A helical leucine, touched by both chains of the binding antibody Fv, marked the site on the target, a DUF4167 domain-containing protein from Archangiaceae.

Target sequence: MTSAPQDTPQQPLTDEQKAEQYAQKIREHLEAARQLAADAGQLALHHGHAEATRRYVQLGKQLEFSEKIRGHAETADMRSYRHTEG

Starting Fv: VH: QVQLQQSGPRLVRPSQTLSLTCAISGDSVSRSGTFWSWIRQSPSRGLEWLGRTRYIFTWLNDYAVSVKSRITVNPDTSRNQFTLQLNSVTPEDTALYYCARSGGGSSFFERNSLAYWGQGTLVTVSS VL: QSALTQPASVSGSPGQSITISCTGTSSDDVFEFGVNWYQQHPDKAPKVLLYEVSKRASGVSSRFSGSKSGNTASLTISGLQAEDQADYHCSSVLDGGQIVFGGGTKLTVL

Here is the predicted structure of the unmutated complex.
Amino acid sequence: MTSAPQDTPQQPLTDEQKAEQYAQKIREHLEAARQLAADAGQLALHHGHAEATRRYVQLGKQLEFSEKIRGHAETADMRSYRHTEG
Amino acid sequence: QVQLQQSGPRLVRPSQTLSLTCAISGDSVSRSGTFWSWIRQSPSRGLEWLGRTRYIFTWLNDYAVSVKSRITVNPDTSRNQFTLQLNSVTPEDTALYYCARSGGGSSFFERNSLAYWGQGTLVTVSS
Amino acid sequence: QSALTQPASVSGSPGQSITISCTGTSSDDVFEFGVNWYQQHPDKAPKVLLYEVSKRASGVSSRFSGSKSGNTASLTISGLQAEDQADYHCSSVLDGGQIVFGGGTKLTVL
């Protein structure tokens, strides 16, 4: 009678899977920062702090641009992983 | 899907308080940074924003200057709704009243938009 | 008096392009923090078309475009269709969190 199957260790992440996780975590942090910048800008707007409002609005725009760059980097990286498939 | 369902009386006497409720489904009134607004519309004044509330670490309100002394907008997290109270009404407060939620996402600008609207409540202020 | 001025009415024929203006009535830059545009059909609530001057809300046709120059914002509708017949409202947020609307523009499609 054969013994019960042993638990199989979870497979380590491939480099492609690691890259996907980094890209996803960066997206999450940028999104959180964009939300905070919008909140801070709205709080400044509420109090009539026009200069602070302008700077937080600008920060939000810069974070939006950073997310575009992150997305382009992820797309290029995934294309490279899949292009080397033989 | 986000839906806003309005309720409240449609006839109010002068000098009384106008109270309207906006019930929310498909979202939470306490969602951080999301604005919940009241707007009214009349032939003489068109669309007129009255006030809004949002949660950012605490509840904060913005009120239109024209009604600031008479208005309160209150969130109710237990019932997932928000209310309008407008005190000391006159016939000039007769209008079609709407509640609205801001646009989603992380944009300062989108949060100033009014993306989801209730069905409207025509309130008449008359003796 | 509204802080934002719109023409009371505009008209156009199917297939044409039309533009609706929205101008601040003060010397302040009333569109510093963006401009929003709403479409309202009779007996319906307004529907957001554009925010942040030119960004389309989800599901809004690319026939709707927006621009701003100085203290005037513009909504352009290309390829005019019968269902575009509606009222159009501009809106902005002012310092202190005050939201203001223009007086509205009735678009007639001939």
């Amino acid at each position: 009678m054969t013994s019960a199957p042993q638990d199989t260790p979870q497979q380590p992440l491939t480099d492609e899977q690691k890259a996907e996780q980094y890209a996803q975590k960066i997206r999450e942090h940028l999104e959180a920062a964009r939300q905070l910048a919008a909140d801070a800008g709205q709080l400044a707007l509420h109090h009539g702090h026009a200069e602070a409002t302008r700077r937080y609005v600008q920060l939000g725009k810069q974070l939006e641009f950073s997310e575009k760059i992150r997305g382009h980097a992820e797309t290029a990286d995934m294309r490279s992983y899949r292009h080397t498939e033989g | 899907q986000v839906q806003l369902q309005q309720s409240g009386p449609r006839l109010v006497r002068p000098s009384q308080t106008l109270s309207l409720t906006c019930a929310i489904s498909g979202d939470s009134v306490s969602r951080s940074g999301t604005f919940w607004s009241w707007i009214r519309q009349s032939p003489s004044r068109g669309l007129e924003w009255l006030g809004r509330t949002r949660y950012i670490f605490t509840w904060l309100n913005d009120y239109a200057v024209s009604v600031k002394s008479r208005i309160t907008v209150n969130p109710d997290t237990s019932r997932n709704q928000f209310t309008l109270q407008l005190n000391s009404v006159t016939p000039e407060d007769t209008a079609l009243y709407y509640c609205a939620r801001s646009g989603g996402g992380s944009s300062f600008f989108e949060r100033n938009s009014l993306a989801y609207w209730g069905q409207g409540t025509l309130v008449t202020v008359s003796s | 008096q509204s802080a934002l001025t719109q023409p009371a009415s505009v008209s156009g024929s199917p297939g044409q392009s039309i533009t609706i203006s929205c101008t601040g009535t003060s010397s302040d830059d009333v569109f510093e923090f963006g401009v929003n545009w709403y479409q309202q059909h009779p007996d319906k609530a307004p529907k957001v078309l554009l925010y942040e001057v030119s960004k389309r809300a989800s599901g809004v046709s690319s026939r709707f475009s927006g621009s701003k120059s100085g203290n005037t914002a513009s909504l352009t509708i290309s390829g005019l269709q019968a269902e575009d017949q509606a009222d159009y409202h501009c809106s902005s947020v002012l310092d202190g969190g005050q939201i203001v609307f223009g007086g509205g523009t009735k678009l007639t499609v001939l």

All structures and mutational effects were computed rather than measured. Heavy- and light-chain residues carry the prefixes H: and L:, target residues carry none, and numbering is sequential along each chain. Each mutant was compared with the parent sequence, the best design at that point.

## H:F108V

H:F108V shortened a CDR-H3 residue that lay against A38, G41, Q42, L45, T53 and V57. The modelled complex appeared less stable than that of the parent sequence. Valine no longer reached L45 or T53, suggesting that it was too small to span this largely nonpolar patch.

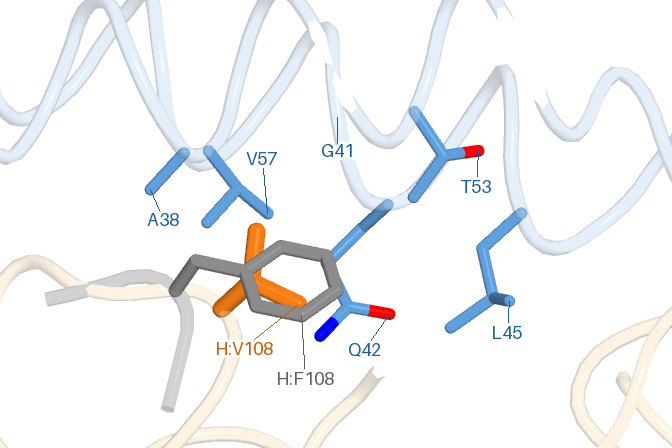
H:F108V near L45, T53 and V57, with the old side chain gray, the new one orange and target residues blue. Only one of the repeated predictions is pictured each time, with dashes for its possible hydrogen bonds; the text counts only contacts that most of the models share.

## L:F33E

L:F33E put a carboxylate in place of a CDR-L1 ring resting on L45, T53 and R54. The predicted grip on the target loosened. Glutamate formed a salt bridge with K61 instead, which apparently did not repay the lost packing.

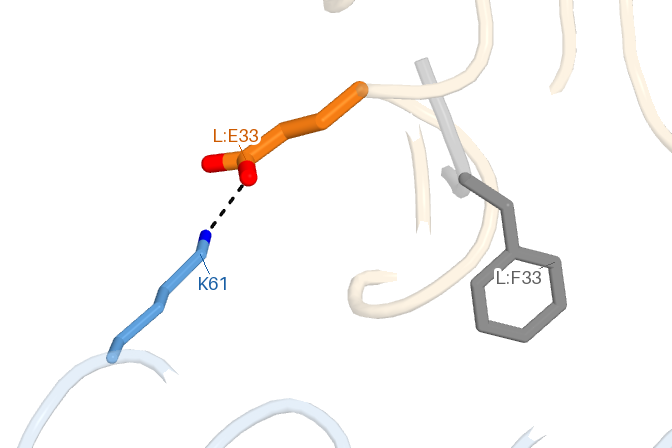
L:F33E and K61, with the old binder superimposed on the new pose.

## H:R54Y

H:R54Y replaced a CDR-H2 arginine hydrogen-bonded to the Q42 backbone. It was a predicted gain for binding and was carried forward. Tyrosine hydrogen-bonded to H46, while H:I56 gained contact with Q42 and H:L60 with H46. A closer-fitting loop may have outweighed contacts lost by H:F108 and L:E32.

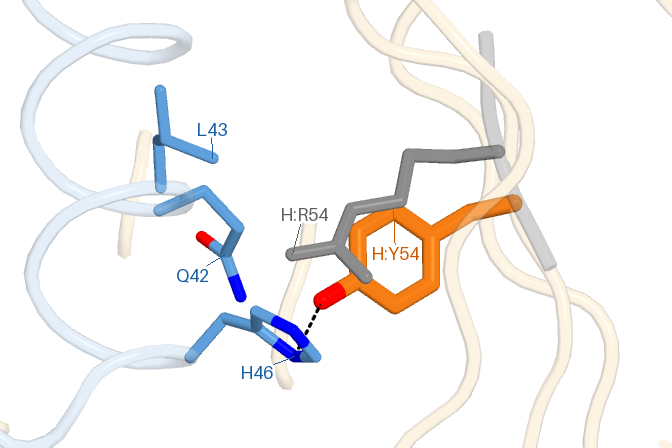
H:R54Y with Q42, L43 and H46.

## H:F108N

H:F108N exchanged the ring covering G41, Q42, L45, T53 and V57 for a small amide. The computed consequence for complex formation was a large loss. The mutant could not be placed reliably on the target, but, like the valine mutant, it pointed to a need for hydrophobic bulk.

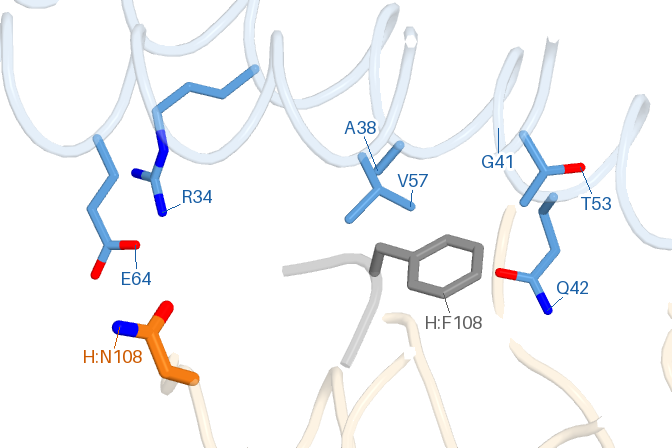
H:F108N overlaid on the earlier pose, near G41, Q42, T53 and V57.

## L:D95K

L:D95K reversed the charge of a CDR-L3 residue lying against G48 and A50. The complex was predicted to form about as readily. Lysine only grazed L45 and G48, so the aspartate's charge and packing probably mattered little.

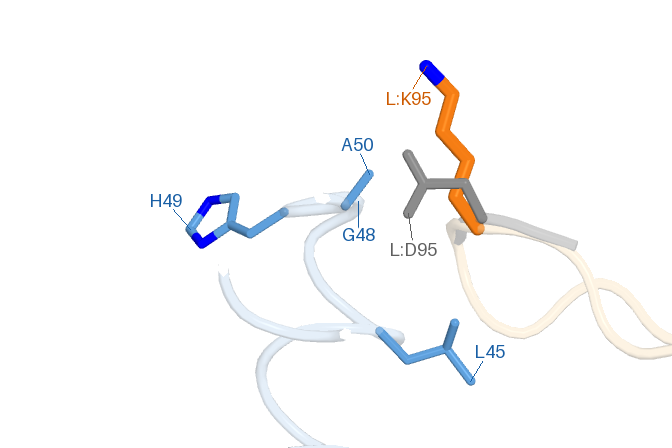
L:D95K beside L45, G48 and A50.

## H:S106P

H:S106P altered a CDR-H3 serine that hydrogen-bonded to E31 and touched R34 and Q35. In this binder, it was a neutral change for predicted binding. Proline packed against all three, perhaps compensating for the missing hydrogen bond.

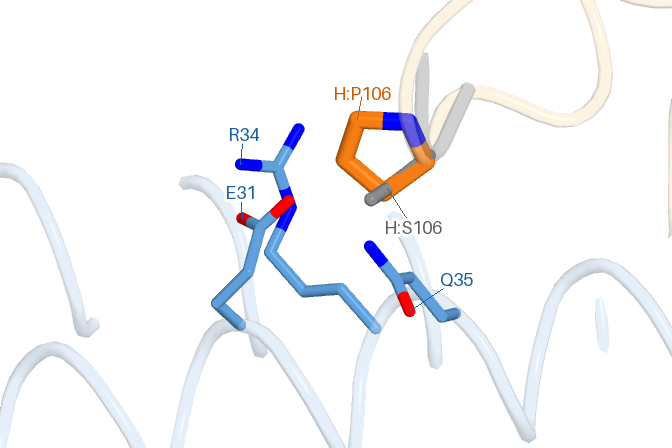
H:S106P with E31, R34 and Q35.

## H:I56L

H:I56L moved the branch point of a CDR-H2 side chain touching D39 and Q42. The modelled complex appeared about as stable as before. Leucine kept both contacts, suggesting that either shape fitted.

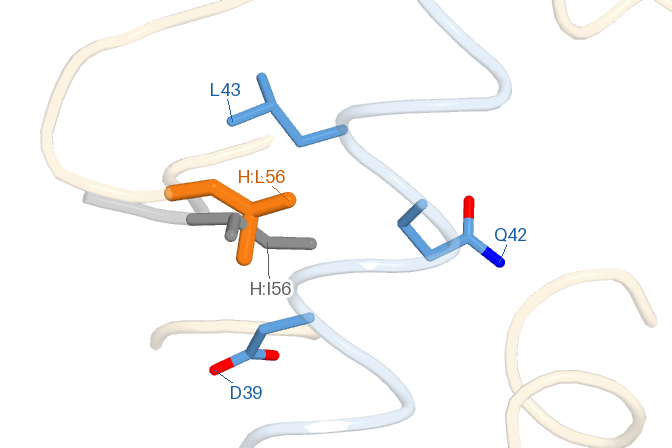
H:I56L near D39, Q42 and L43.

## H:T58R

H:T58R introduced a long, basic side chain at a CDR-H2 position without persistent target contact. The predicted grip tightened, and the mutant became the parent sequence. Arginine merely brushed H47, while L:F33 gained contact with V57 and H:I56 lost Q42. These shifts did not clearly explain the gain.

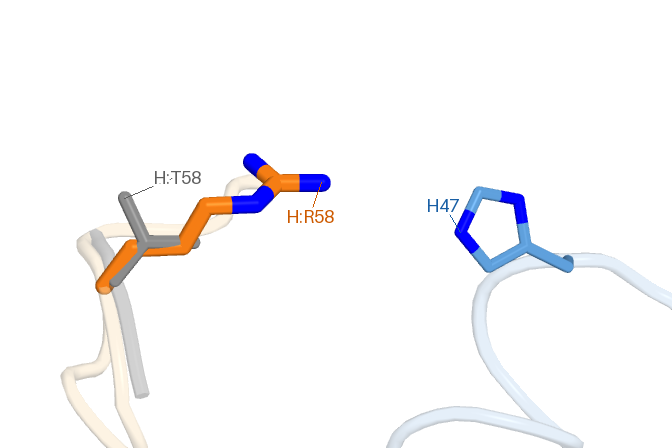
H:T58R and H47.

## L:L94Y

L:L94Y enlarged a CDR-L3 residue that only skimmed L45. The mutation was computed to be binding-neutral. Tyrosine engaged L45 just as lightly, so its ring probably added little buried surface.

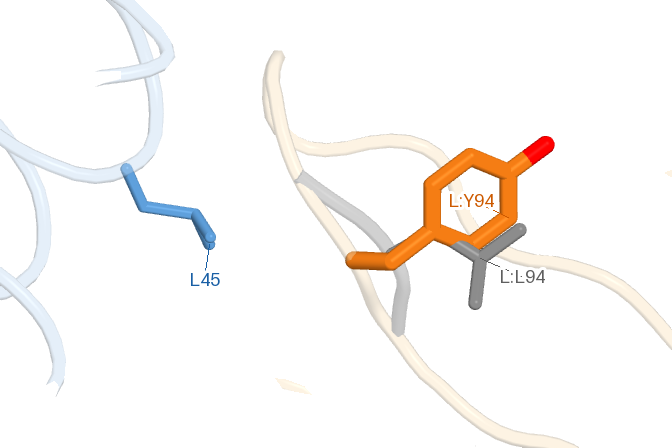
L:L94Y beside L45.

## L:D95I

L:D95I replaced the aspartate against G48 and A50 with a hydrophobic residue. It made no appreciable difference to predicted complex formation. Isoleucine retained both contacts and, together with lysine, suggested a position indifferent to side-chain chemistry.

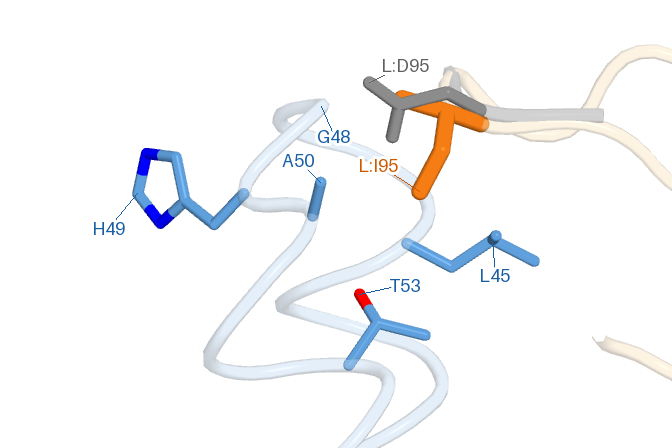
L:D95I with G48, H49 and A50.

## L:F33N

L:F33N substituted a short, polar side chain for the ring now touching L45, T53, R54 and V57. The complex was predicted to form far less readily. No dependable binding geometry emerged. As with glutamate, the likely cause was the loss of a broad nonpolar face.

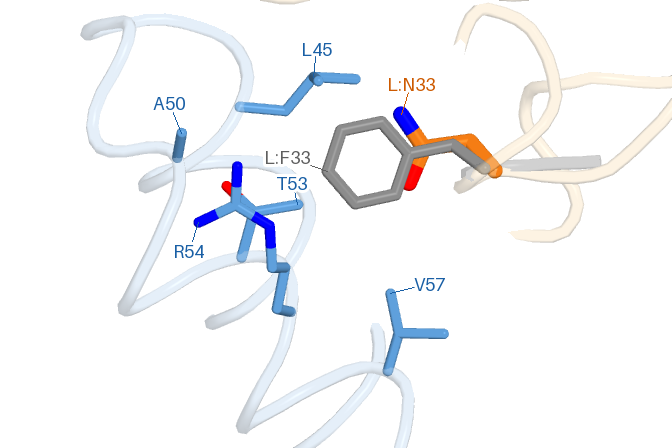
L:F33N overlaid on the earlier pose, near L45, T53, R54 and V57.

## H:F35A

H:F35A removed a CDR-H1 ring that leaned on Q42. It was an improvement for predicted binding and joined the parent sequence. Alanine made no lasting target contact, while H:F108 lost Q42 and L:F33 lost V57. Relief of crowding near Q42 was possible, although the contacts alone did not account for the result.

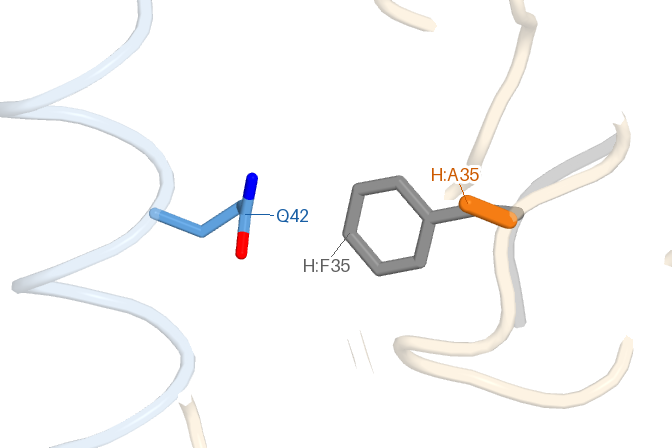
H:F35A and Q42.

## L:G96R

L:G96R added a side chain to a CDR-L3 glycine whose backbone hydrogen-bonded to that of L45. The modelled complex appeared about as stable as that of the parent sequence. Arginine kept this bond, added another to the H47 backbone and touched G48. Contacts lost by L:D95 and L:G97 may have cancelled the benefit.

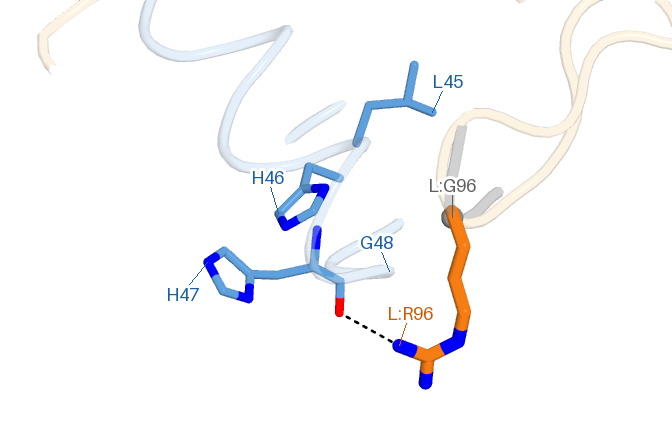
L:G96R with L45, H47 and G48.

## L:V93L

L:V93L lengthened a CDR-L3 side chain resting on L45. The predicted grip neither tightened nor loosened appreciably. Leucine still met L45, and either aliphatic residue seemed sufficient, despite small rearrangements nearby.

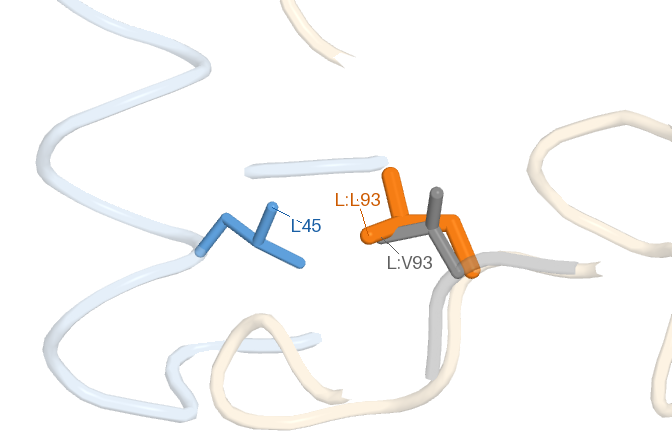
L:V93L beside L45.

## H:I56A

H:I56A truncated the isoleucine, which by then contacted D39 and L43. It was a predicted loss for binding. Alanine kept D39, which H:F57 now also touched, but lost L43. Since leucine had been tolerated, the position probably required aliphatic bulk more than a particular shape.

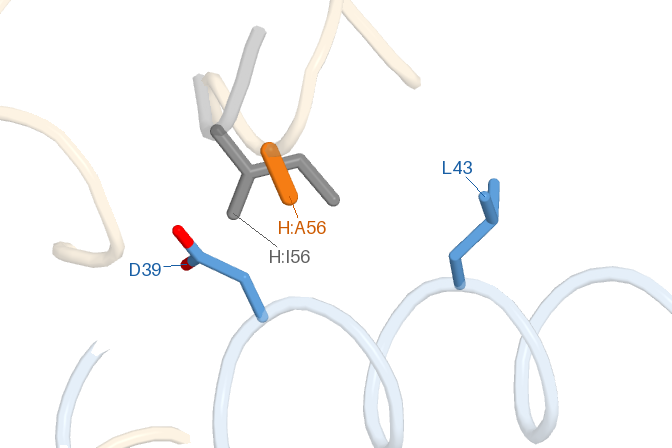
H:I56A with D39 and L43.

## The resulting interface

The best design combined H:R54Y, H:T58R and H:F35A. Its interface was modelled with confidence, and its predicted binding ranked far above that of the starting Fv.

Final Fv: VH: QVQLQQSGPRLVRPSQTLSLTCAISGDSVSRSGTAWSWIRQSPSRGLEWLGRTYYIFRWLNDYAVSVKSRITVNPDTSRNQFTLQLNSVTPEDTALYYCARSGGGSSFFERNSLAYWGQGTLVTVSS VL: QSALTQPASVSGSPGQSITISCTGTSSDDVFEFGVNWYQQHPDKAPKVLLYEVSKRASGVSSRFSGSKSGNTASLTISGLQAEDQADYHCSSVLDGGQIVFGGGTKLTVL

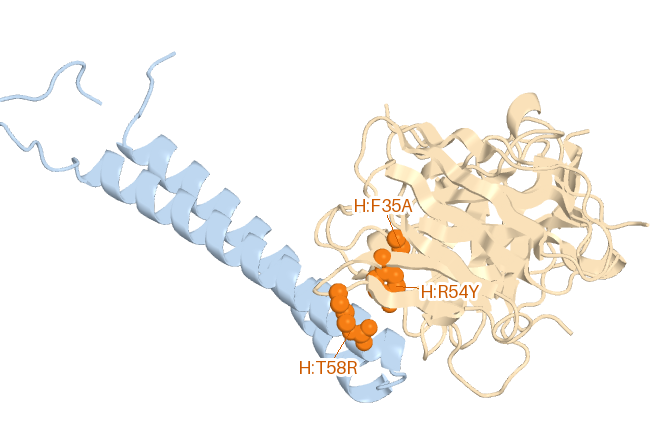
The final complex, with the target pale blue, the binder pale orange and the mutated side chains as orange spheres.

The predictions favored large hydrophobic side chains at H:108 and L:33, where two phenylalanines converged on L45 and T53, and a bulky aliphatic residue at H:56 against D39 and L43. They also preferred tyrosine at H:54, arginine at H:58 and alanine at H:35, the last two for uncertain reasons. Salt bridges from H:R111 to D39, L:E32 to R54 and L:K55 to E64 surrounded this core, along with hydrogen bonds from H:D62 to H46 and H:N112 to Q42, although none was tested by mutation.

Positions H:106 and L:93 to L:96 accepted the substitutions tried without benefiting from them. The changes to avoid, according to the predictions, were smaller or polar residues at H:108, polar or acidic ones at L:33, and truncation of H:56.